# Substitutions in a nanobody modelled against a bacterial winged helix-turn-helix protein

Target, a bacterial winged helix-turn-helix domain-containing protein: MITQQIGENAGKIWKVIDENGVMDIPGLTKETNLDEQQILLAIGWLSREGKICHFNIDNNWKVQLIY

Starting nanobody (VHH): QVQLVESGGGLVQAGGSLRLSCAVSGRTDSLRYMGWFRQAPGKEREFVATIFWKSGNALYADSVKGRFTISRDTAKNMVFLQMNSLKIEDTALYYCAVEGRGSFGTDEEALRYAYWGQGTQVTVSS

Computed backbone of the complex, before any changes:
């Protein structure tokens, strides 16, 4: 199920960010082997749950966890 | 709950180096991100560098990459900013900060919950 897979991928990227700190899309791709679409959907999932925040460093989009 | 004290600022010639220190005290068992911001007169505070306490991974603003290095000493609860090849535009009041809820950067919500030091002045002369 696509919805279940998005939720599972959200859990994967949550763990990666928790271990490494601030991440961007290329870093998440490398650490999870998910493609960009899967990562963006998972970020959206975490954003809806209020578990992630977004910011830019020099026009590069970054994410980090809210605990 | 957390107190931050910066030191190491001063007057330095362009091309020179300085090392800033930030001592962290209080409840340090929940530290996540620590970083440096700076503010020149008449300008908004800007991000310089951050370090994730757990892993030691660091991020830098493009304007300081290759010249500045952030590091931490978890045993002493200290964060450092080694500043090399200083330029006149690096002149600013440098703040140490701890991320409390949000992010370092342009996220206004993050700034409301971060703990900040008083700042240490860095002045770069020609």
């Amino acid at each position: 199920m696509i919805t279940q897979q998005i939720g599972e991928n959200a859990g994967k990227i949550w763990k990666v960010i928790d271990e490494n700190g601030v991440m961007d899309i290329p870093g998440l791709t490398k650490e999870t082997n998910l493609d960009e679409q899967q990562i963006l959907l998972a970020i959206g999932w975490l954003s809806r749950e209020g578990k992630i925040c977004h910011f830019n460093i020099d026009n590069n989009w970054k994410v980090q966890l809210i605990y | 709950q957390v107190q931050l004290v910066e030191s190491g600022g001063g007057l330095v010639q362009a091309g020179g180096s300085l090392r800033l220190s930030c001592a962290v005290s209080g409840r340090t068992d929940s530290l996540r991100y620590m970083g440096w911001f700076r503010q020149a007169p008449g300008k908004e505070r800007e991000f310089v560098a951050t370090i994730f306490w757990k892993s030691g991974n660091a991020l830098y603003a493009d304007s300081v990459k290759g010249r500045f290095t952030i590091s931490r000493d978890t045993a002493k609860n200290m964060v450092f900013l080694q500043m090399n090849s200083l330029k006149i535009e690096d002149t600013a009041l440098y703040y140490c900060a701890v991320e409390g809820r949000g992010s370092f950067g342009t996220d206004e919500e993050a700034l409301r919950y971060a703990y900040w030091g008083q700042g240490t002045q860095v002045t770069v002369s020609s």

The target site comprised helical Asp18, Glu19 and Asn20; strand residues Cys53 to Ile57, Lys62, Gln64 and Leu65; and loop residues Gly21, Val22, Asp58, Ile66 and Tyr67. All structures and binding outcomes here were computed, not measured.

Numbering is sequential along each chain, and residues not marked as the target's belong to the nanobody. Each mutant was made from, and compared with, the best design so far, called the incumbent. The first incumbent was the starting nanobody, which had no reliably modelled pose.

## 1. Lys54His

Lys54, in CDR2, had no assignable partner when histidine replaced it. The substitution was predicted to be harmful and was dropped. The pose remained uncertain, so contacts offered no explanation.

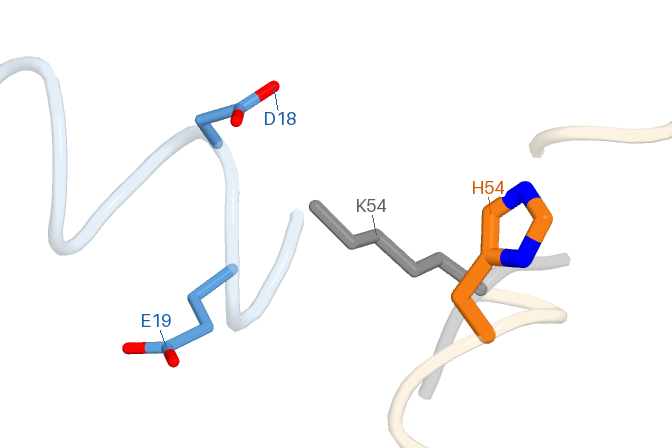
Lys54His near target Asp18 and Glu19, with the old side chain gray, the new one orange and target residues blue. Each close-up shows one of several predicted models, with close polar atoms joined by dashes; the description keeps to bonds found in a majority of the models.

## 2. Tyr33Arg and Phe52Tyr

Aromatic residues in CDR1 and CDR2, neither with known contacts, became arginine and tyrosine. Computed binding went down, again without a dependable pose, and both were discarded.

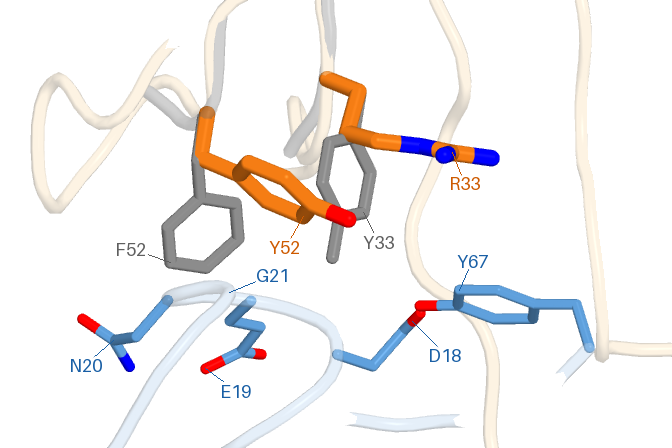
Tyr33Arg and Phe52Tyr near target Asp18 to Gly21 and Tyr67, with the old binder superimposed on the new pose.

## 3. Tyr33Phe, Phe52His, Arg101Asp and Asp107Val

The same aromatic positions changed alongside two charged CDR3 residues, all without established partners. Predicted affinity was essentially unchanged and the pose stayed unresolved. The starting design remained the incumbent.

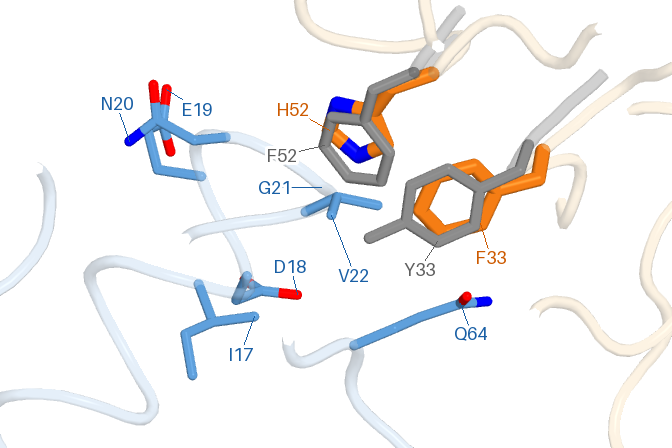
Tyr33Phe and Phe52His near target Ile17 to Val22 and Gln64.

## 4. Tyr33Ile and Lys54His

Isoleucine at position 33 was paired with histidine at 54, where the original contacts were still unknown. The result was a predicted loss. No trustworthy pose emerged to explain it, and neither was kept.

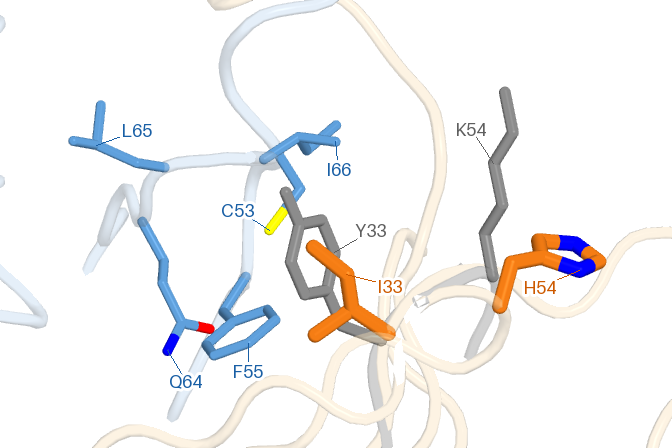
Tyr33Ile and Lys54His with target Cys53, Phe55 and Gln64 to Ile66, the old binder overlaid on the new pose.

## 5. Arg101Asp, Phe104Arg, Asp107Val and Glu108Ile

Four CDR3 residues without defined contacts were replaced together. Predicted affinity increased greatly, and this mutant became the incumbent.

In the resulting pose, Val107 packed against target Phe55 and hydrogen-bonded through its backbone to target Gln64, while Ile108 lay against target Phe55 and Ile57. Asp101 and Arg104 made no persistent contact. Exchanging carboxylates for branched hydrocarbons plausibly suited this nonpolar patch, where burying charge would be costly. No substitution was isolated, however, and Arg101Asp and Asp107Val had brought no predicted gain in mutant 3's combination.

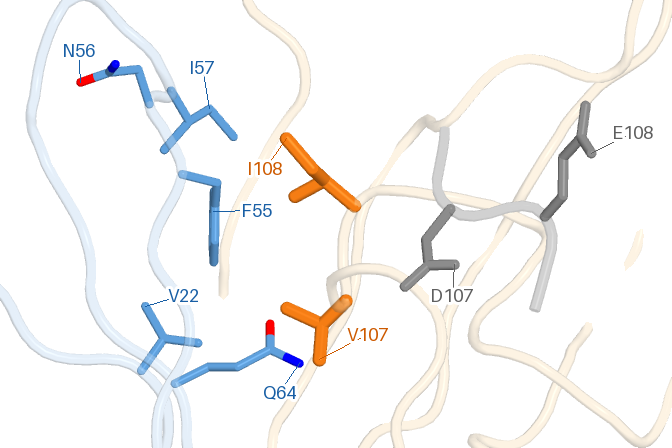
Asp107Val and Glu108Ile near target Val22, Phe55, Ile57 and Gln64, with the old binder superimposed on the new pose.

## 6. Phe52His

Phe52 rested against target Asp18, Asn20 and Gly21. Histidine was predicted to be harmless, though no better, and was not adopted. It retained contact with target Asn20 and Gly21, suggesting that a smaller, more polar ring sufficed there.

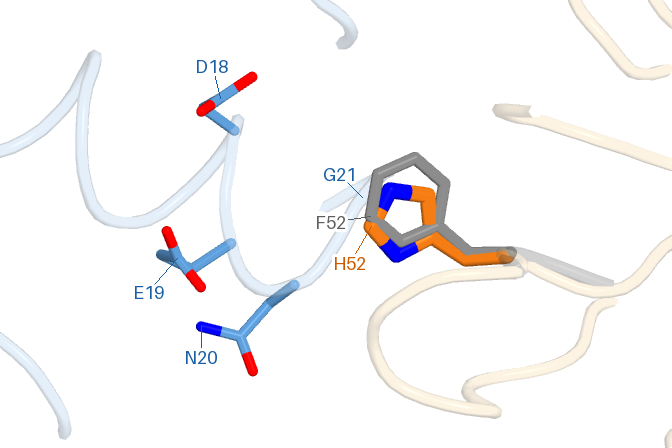
Phe52His beside target Asp18 to Gly21.

## 7. Ile108Val and Arg112Lys

Ile108 contacted target Phe55 and Ile57, whereas Arg112, also in CDR3, only grazed target Gln64 and Leu65. Computed binding held roughly level, and the incumbent stood.

Val108 still reached target Phe55, and Lys112 brushed target Gln64. Packing of Phe52 on target Asp18 and Val107 on target Phe55 disappeared, perhaps offset by a new hydrogen bond from the Gly105 backbone to target Gln64.

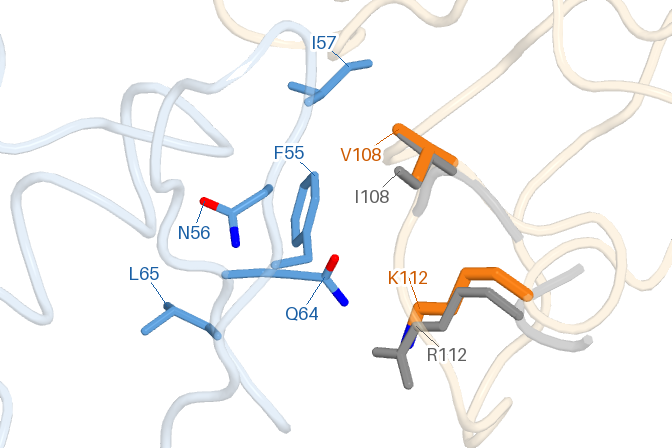
Ile108Val and Arg112Lys near target Phe55 to Ile57, Gln64 and Leu65.

## 8. Gly105Val

Gly105, in CDR3, made only glancing contact with target Gln64. With valine there, predicted affinity decreased, and glycine was retained.

Val105 merely skimmed target Cys53 and Gln64. Arg104 and Arg112 reached target Ile66 and Leu65, respectively, but Val107 left target Phe55 and Lys54 lost its salt bridge to target Glu19. A branched residue may have restricted the loop and shifted the pose.

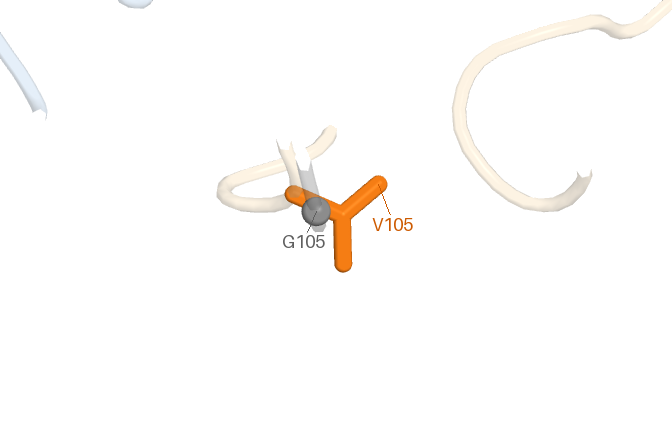
Gly105Val, with no target residue close enough to be drawn.

## 9. Asn57Gln

Asn57, in CDR2, hydrogen-bonded to the backbone of target Asn20. Lengthening it by a methylene gave a predicted loss, and the mutant was set aside. Gln57 bonded to the backbone of target Val22 instead, and framework Lys65 met target Asp58. The shorter amide probably fitted the spacing better.

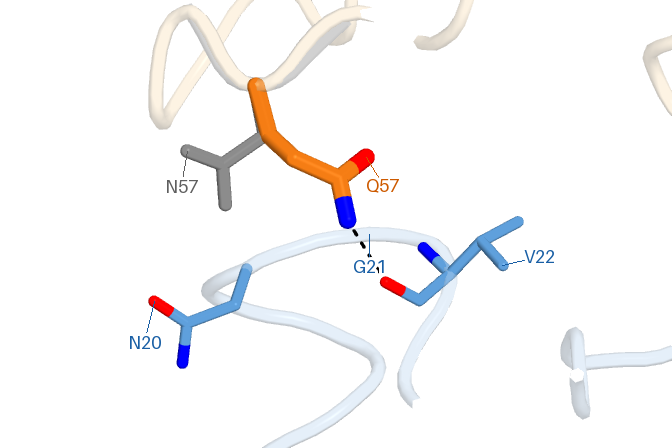
Asn57Gln beside target Asn20, Gly21 and Val22.

## 10. Lys54His and Gly105Asp

Lys54 formed salt bridges with target Asp18 and Glu19, while Gly105 lightly touched target Gln64. Computed binding went down, so neither substitution was carried forward.

His54 had no lasting contact, and Phe52 lost target Asp18, although the Asp105 backbone bonded to target Gln64. Shorter and mostly neutral, histidine probably could not replace lysine beside the acidic pair, but the lost glycine may also have mattered.

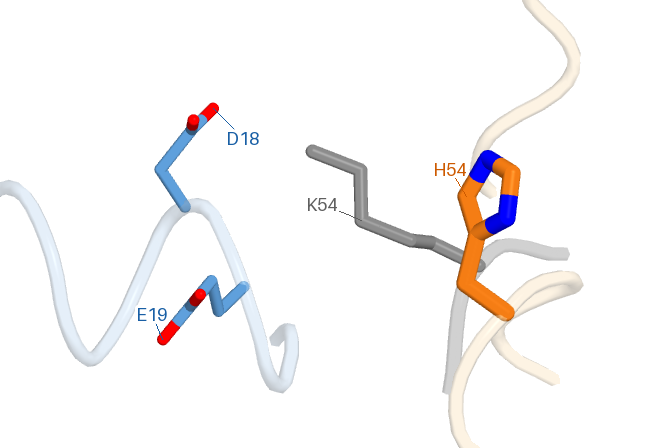
Lys54His near target Asp18 and Glu19.

## 11. Glu99Tyr

Glu99, at the start of CDR3, had no consistent target partner. Tyrosine was predicted to be helpful, and the mutant became the incumbent.

Tyr99 hydrogen-bonded to target Gln64, as did the Gly105 backbone. Arg104 gained target Ile66, Leu59 exchanged target Val22 for target Lys62, and Ile108 lost target Ile57. The long, rigid tyrosine apparently delivered a polar group where glutamate had not.

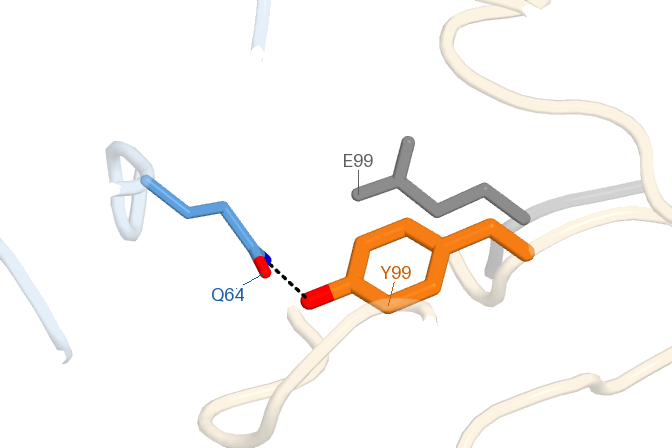
Glu99Tyr beside target Gln64.

## 12. Arg32Lys, Ser55Asp, Leu59Val and Val107Ile

Arg32, in CDR1, lay against target Tyr67. In CDR2, Ser55 bonded to the backbone of target Asn20, and Leu59 packed on target Phe55, Ile57 and Lys62. Val107 engaged target Gln64. Predicted affinity decreased sharply, and the set was rejected.

Lys32 kept its partner and Ile107 added target Val22 and Phe55, but Asp55 lost the hydrogen bond and Val59 touched only target Val22 and Ile57. A carboxylate near the acidic helix and a shorter residue at 59 were plausible, unseparated causes.

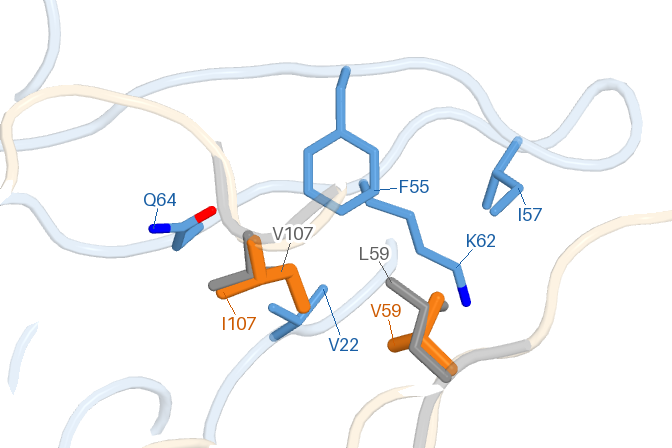
Leu59Val and Val107Ile among target Val22, Phe55, Ile57, Lys62 and Gln64.

## 13. Tyr33Lys and Phe52Tyr

Tyr33 packed on target Val22 and hydrogen-bonded to its backbone, while Phe52 covered target Asp18 to Gly21. A large predicted loss followed, and the incumbent stayed. The pose was no longer reliable. Lysine may have been a poor substitute against nonpolar target Val22, though the added hydroxyl at 52 could not be excluded.

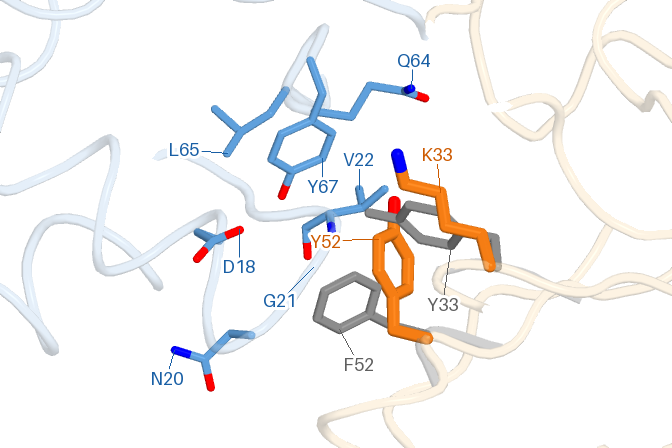
Tyr33Lys and Phe52Tyr with target Asp18, Asn20 to Val22, Gln64, Leu65 and Tyr67.

## 14. Leu59Asp, Tyr99Asp, Gly105Leu and Thr106His

Leu59 and CDR3 Thr106 both contacted target Phe55, while Tyr99 and the Gly105 backbone bonded to target Gln64. Computed binding went down steeply, and all four substitutions were discarded.

Asp59 formed a salt bridge with target Lys62, His106 bonded to the backbone of target His54, and Leu105 preserved its backbone bond. However, Asp99 had no stable partner, Asp59 lost target Phe55, and framework Phe47 left target Ile57. The new polar contacts apparently failed to compensate.

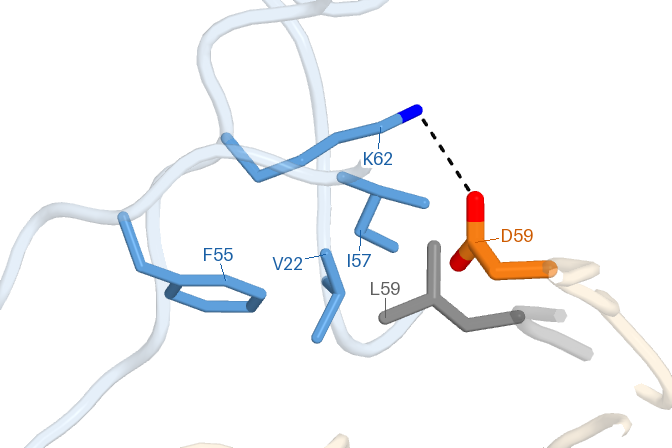
Leu59Asp near target Val22, Phe55, Ile57 and Lys62.

## 15. Phe52Met, Leu59Gln, Gly105Asp and Thr106Ala

Phe52 lay along target Asp18 to Gly21, Leu59 and Thr106 met target Phe55, and Gly105 bonded to target Gln64. The combination was predicted to be very harmful and was not kept. No credible pose remained, possibly because packing was disturbed on both the helix end and the strands.

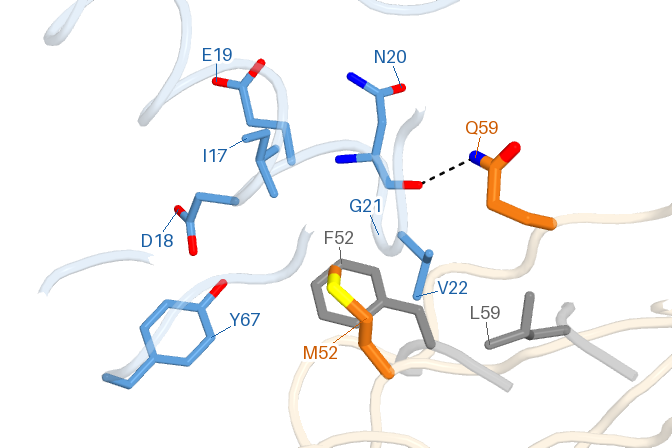
Phe52Met and Leu59Gln with target Ile17 to Val22 and Tyr67.

## 16. Tyr33Thr and Ile108Val

Tyr33 engaged target Val22, and Ile108 rested on target Phe55. Predicted affinity decreased, leaving the incumbent in place.

Val108 kept its contact, but Thr33 no longer held the target. Arg104 and Val107 also lost packing on target Ile66 and Gln64, respectively. Since Ile108Val had been tolerated in mutant 7, threonine's short reach was the likelier cause.

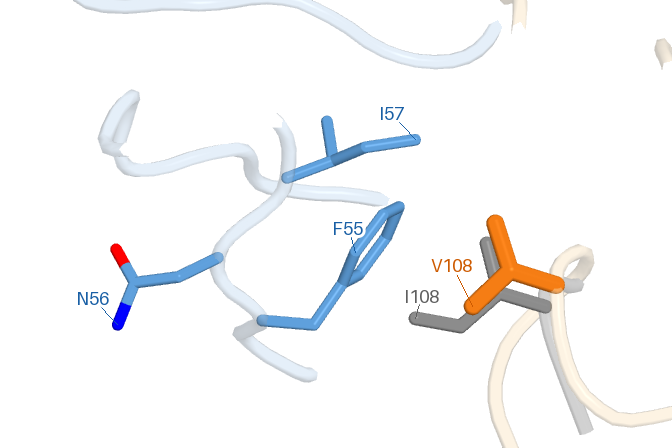
Ile108Val beside target Phe55, Asn56 and Ile57.

## 17. Phe52Trp, Leu59Tyr, Tyr99Leu and Ile108Leu

Phe52 covered target Asp18 to Gly21, Leu59 and Ile108 shared target Phe55, and Tyr99 bonded to target Gln64. The predicted loss was large, and the mutant was abandoned.

Trp52 added hydrogen bonds to the backbones of target Asp18 and Glu19, Tyr59 bonded to that of target Val22, and Leu108 reached target Ile57. Yet Leu99 made no steady contact, Tyr59 lost target Phe55, and Phe47 lost target Ile57. The larger rings may have displaced more useful interactions.

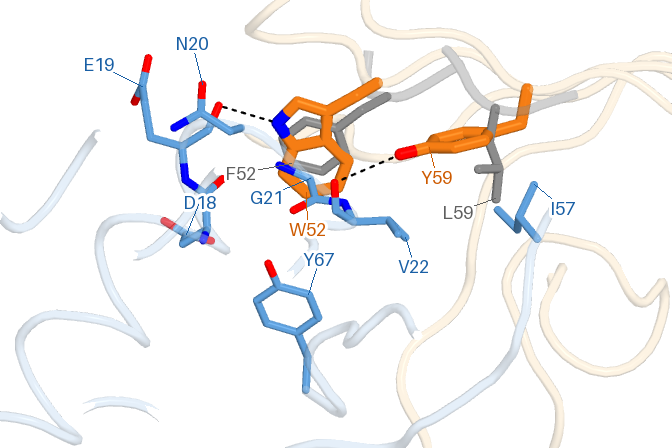
Phe52Trp and Leu59Tyr near target Asp18 to Val22, Ile57 and Tyr67.

## 18. Ser55Pro

Ser55 touched target Asn20 and hydrogen-bonded to its backbone. With proline, computed binding went down markedly, so serine stayed.

Pro55 packed on target Glu19 and Asn20 without the hydrogen bond, and neighbouring Lys54 lost its salt bridges to target Asp18 and Glu19. Proline has neither a hydroxyl nor a backbone NH, and its rigidity probably also reshaped CDR2.

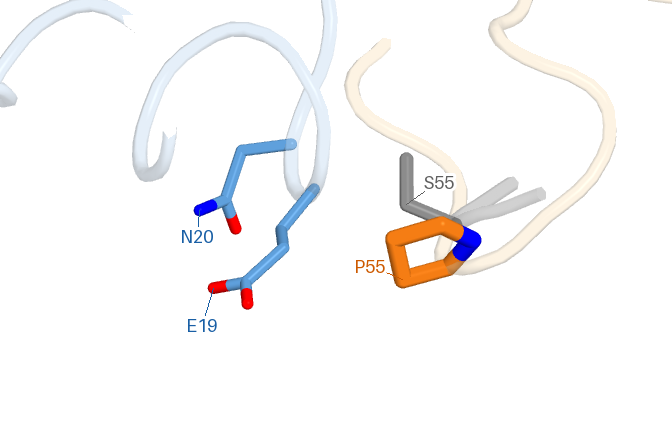
Ser55Pro beside target Glu19 and Asn20.

## 19. Phe52His and Arg112Ala

Phe52 spanned target Asp18 to Gly21, whereas Arg112 had no persistent partner. Predicted affinity increased, and this mutant became the incumbent.

His52 packed on target Asn20 and Gly21 and hydrogen-bonded to the latter's backbone, while Arg32 gained a salt bridge to target Asp18. Ala112 made no steady contact, and packing on target Lys62, Gln64 and Ile66 diminished. The new polar interactions may explain the predicted gain, but Phe52His alone had been neutral before Tyr99 was introduced, so neither substitution could be credited individually.

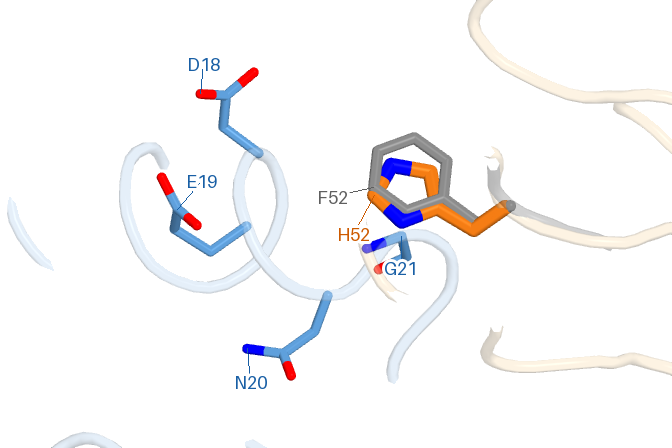
Phe52His next to target Asp18 to Gly21.

## Best design and the target's preferences

Mutant 19 was the best overall, with a confidently modelled interface and far higher predicted affinity than the start. It carried Phe52His, Glu99Tyr, Arg101Asp, Phe104Arg, Asp107Val, Glu108Ile and Arg112Ala.

Final sequence: QVQLVESGGGLVQAGGSLRLSCAVSGRTDSLRYMGWFRQAPGKEREFVATIHWKSGNALYADSVKGRFTISRDTAKNMVFLQMNSLKIEDTALYYCAVYGDGSRGTVIEALAYAYWGQGTQVTVSS

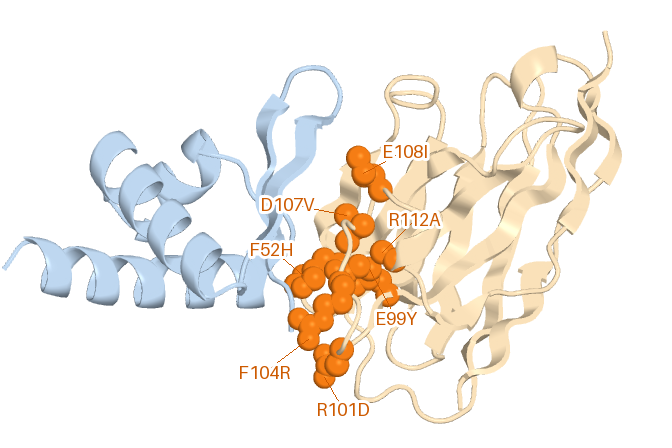
The final complex, with the target pale blue, the binder pale orange and side chains differing from the start as orange spheres.

The predictions favored largely nonpolar packing on the target's strands, with Leu59, Thr106, Val107 and Ile108 around target Phe55, and Phe47 and Leu59 on target Ile57. Target Gln64 was best served by hydrogen bonds from Tyr99 and the Val107 backbone.

At the helix end and adjoining loop, they favored positive side chains, Arg32 and Lys54, against target Asp18 and Glu19. Short polar Ser55 and Asn57 suited the backbone of target Asn20, a modest ring such as His52 suited target Gly21, and Tyr33 suited target Val22. At the margins, Arg32 and Asp101 touched target Tyr67, and Lys65 paired with target Asp58, which also lay near like-charged Asp62.

On their own, proline at 55, glutamine at 57 and valine at 105 were predicted to be harmful, as was histidine at 54 in the starting design. Combined substitutions also argued, less directly, against replacing Tyr33, Leu59 or Tyr99. Extra contacts brought no predicted benefit when they came at the expense of these interactions.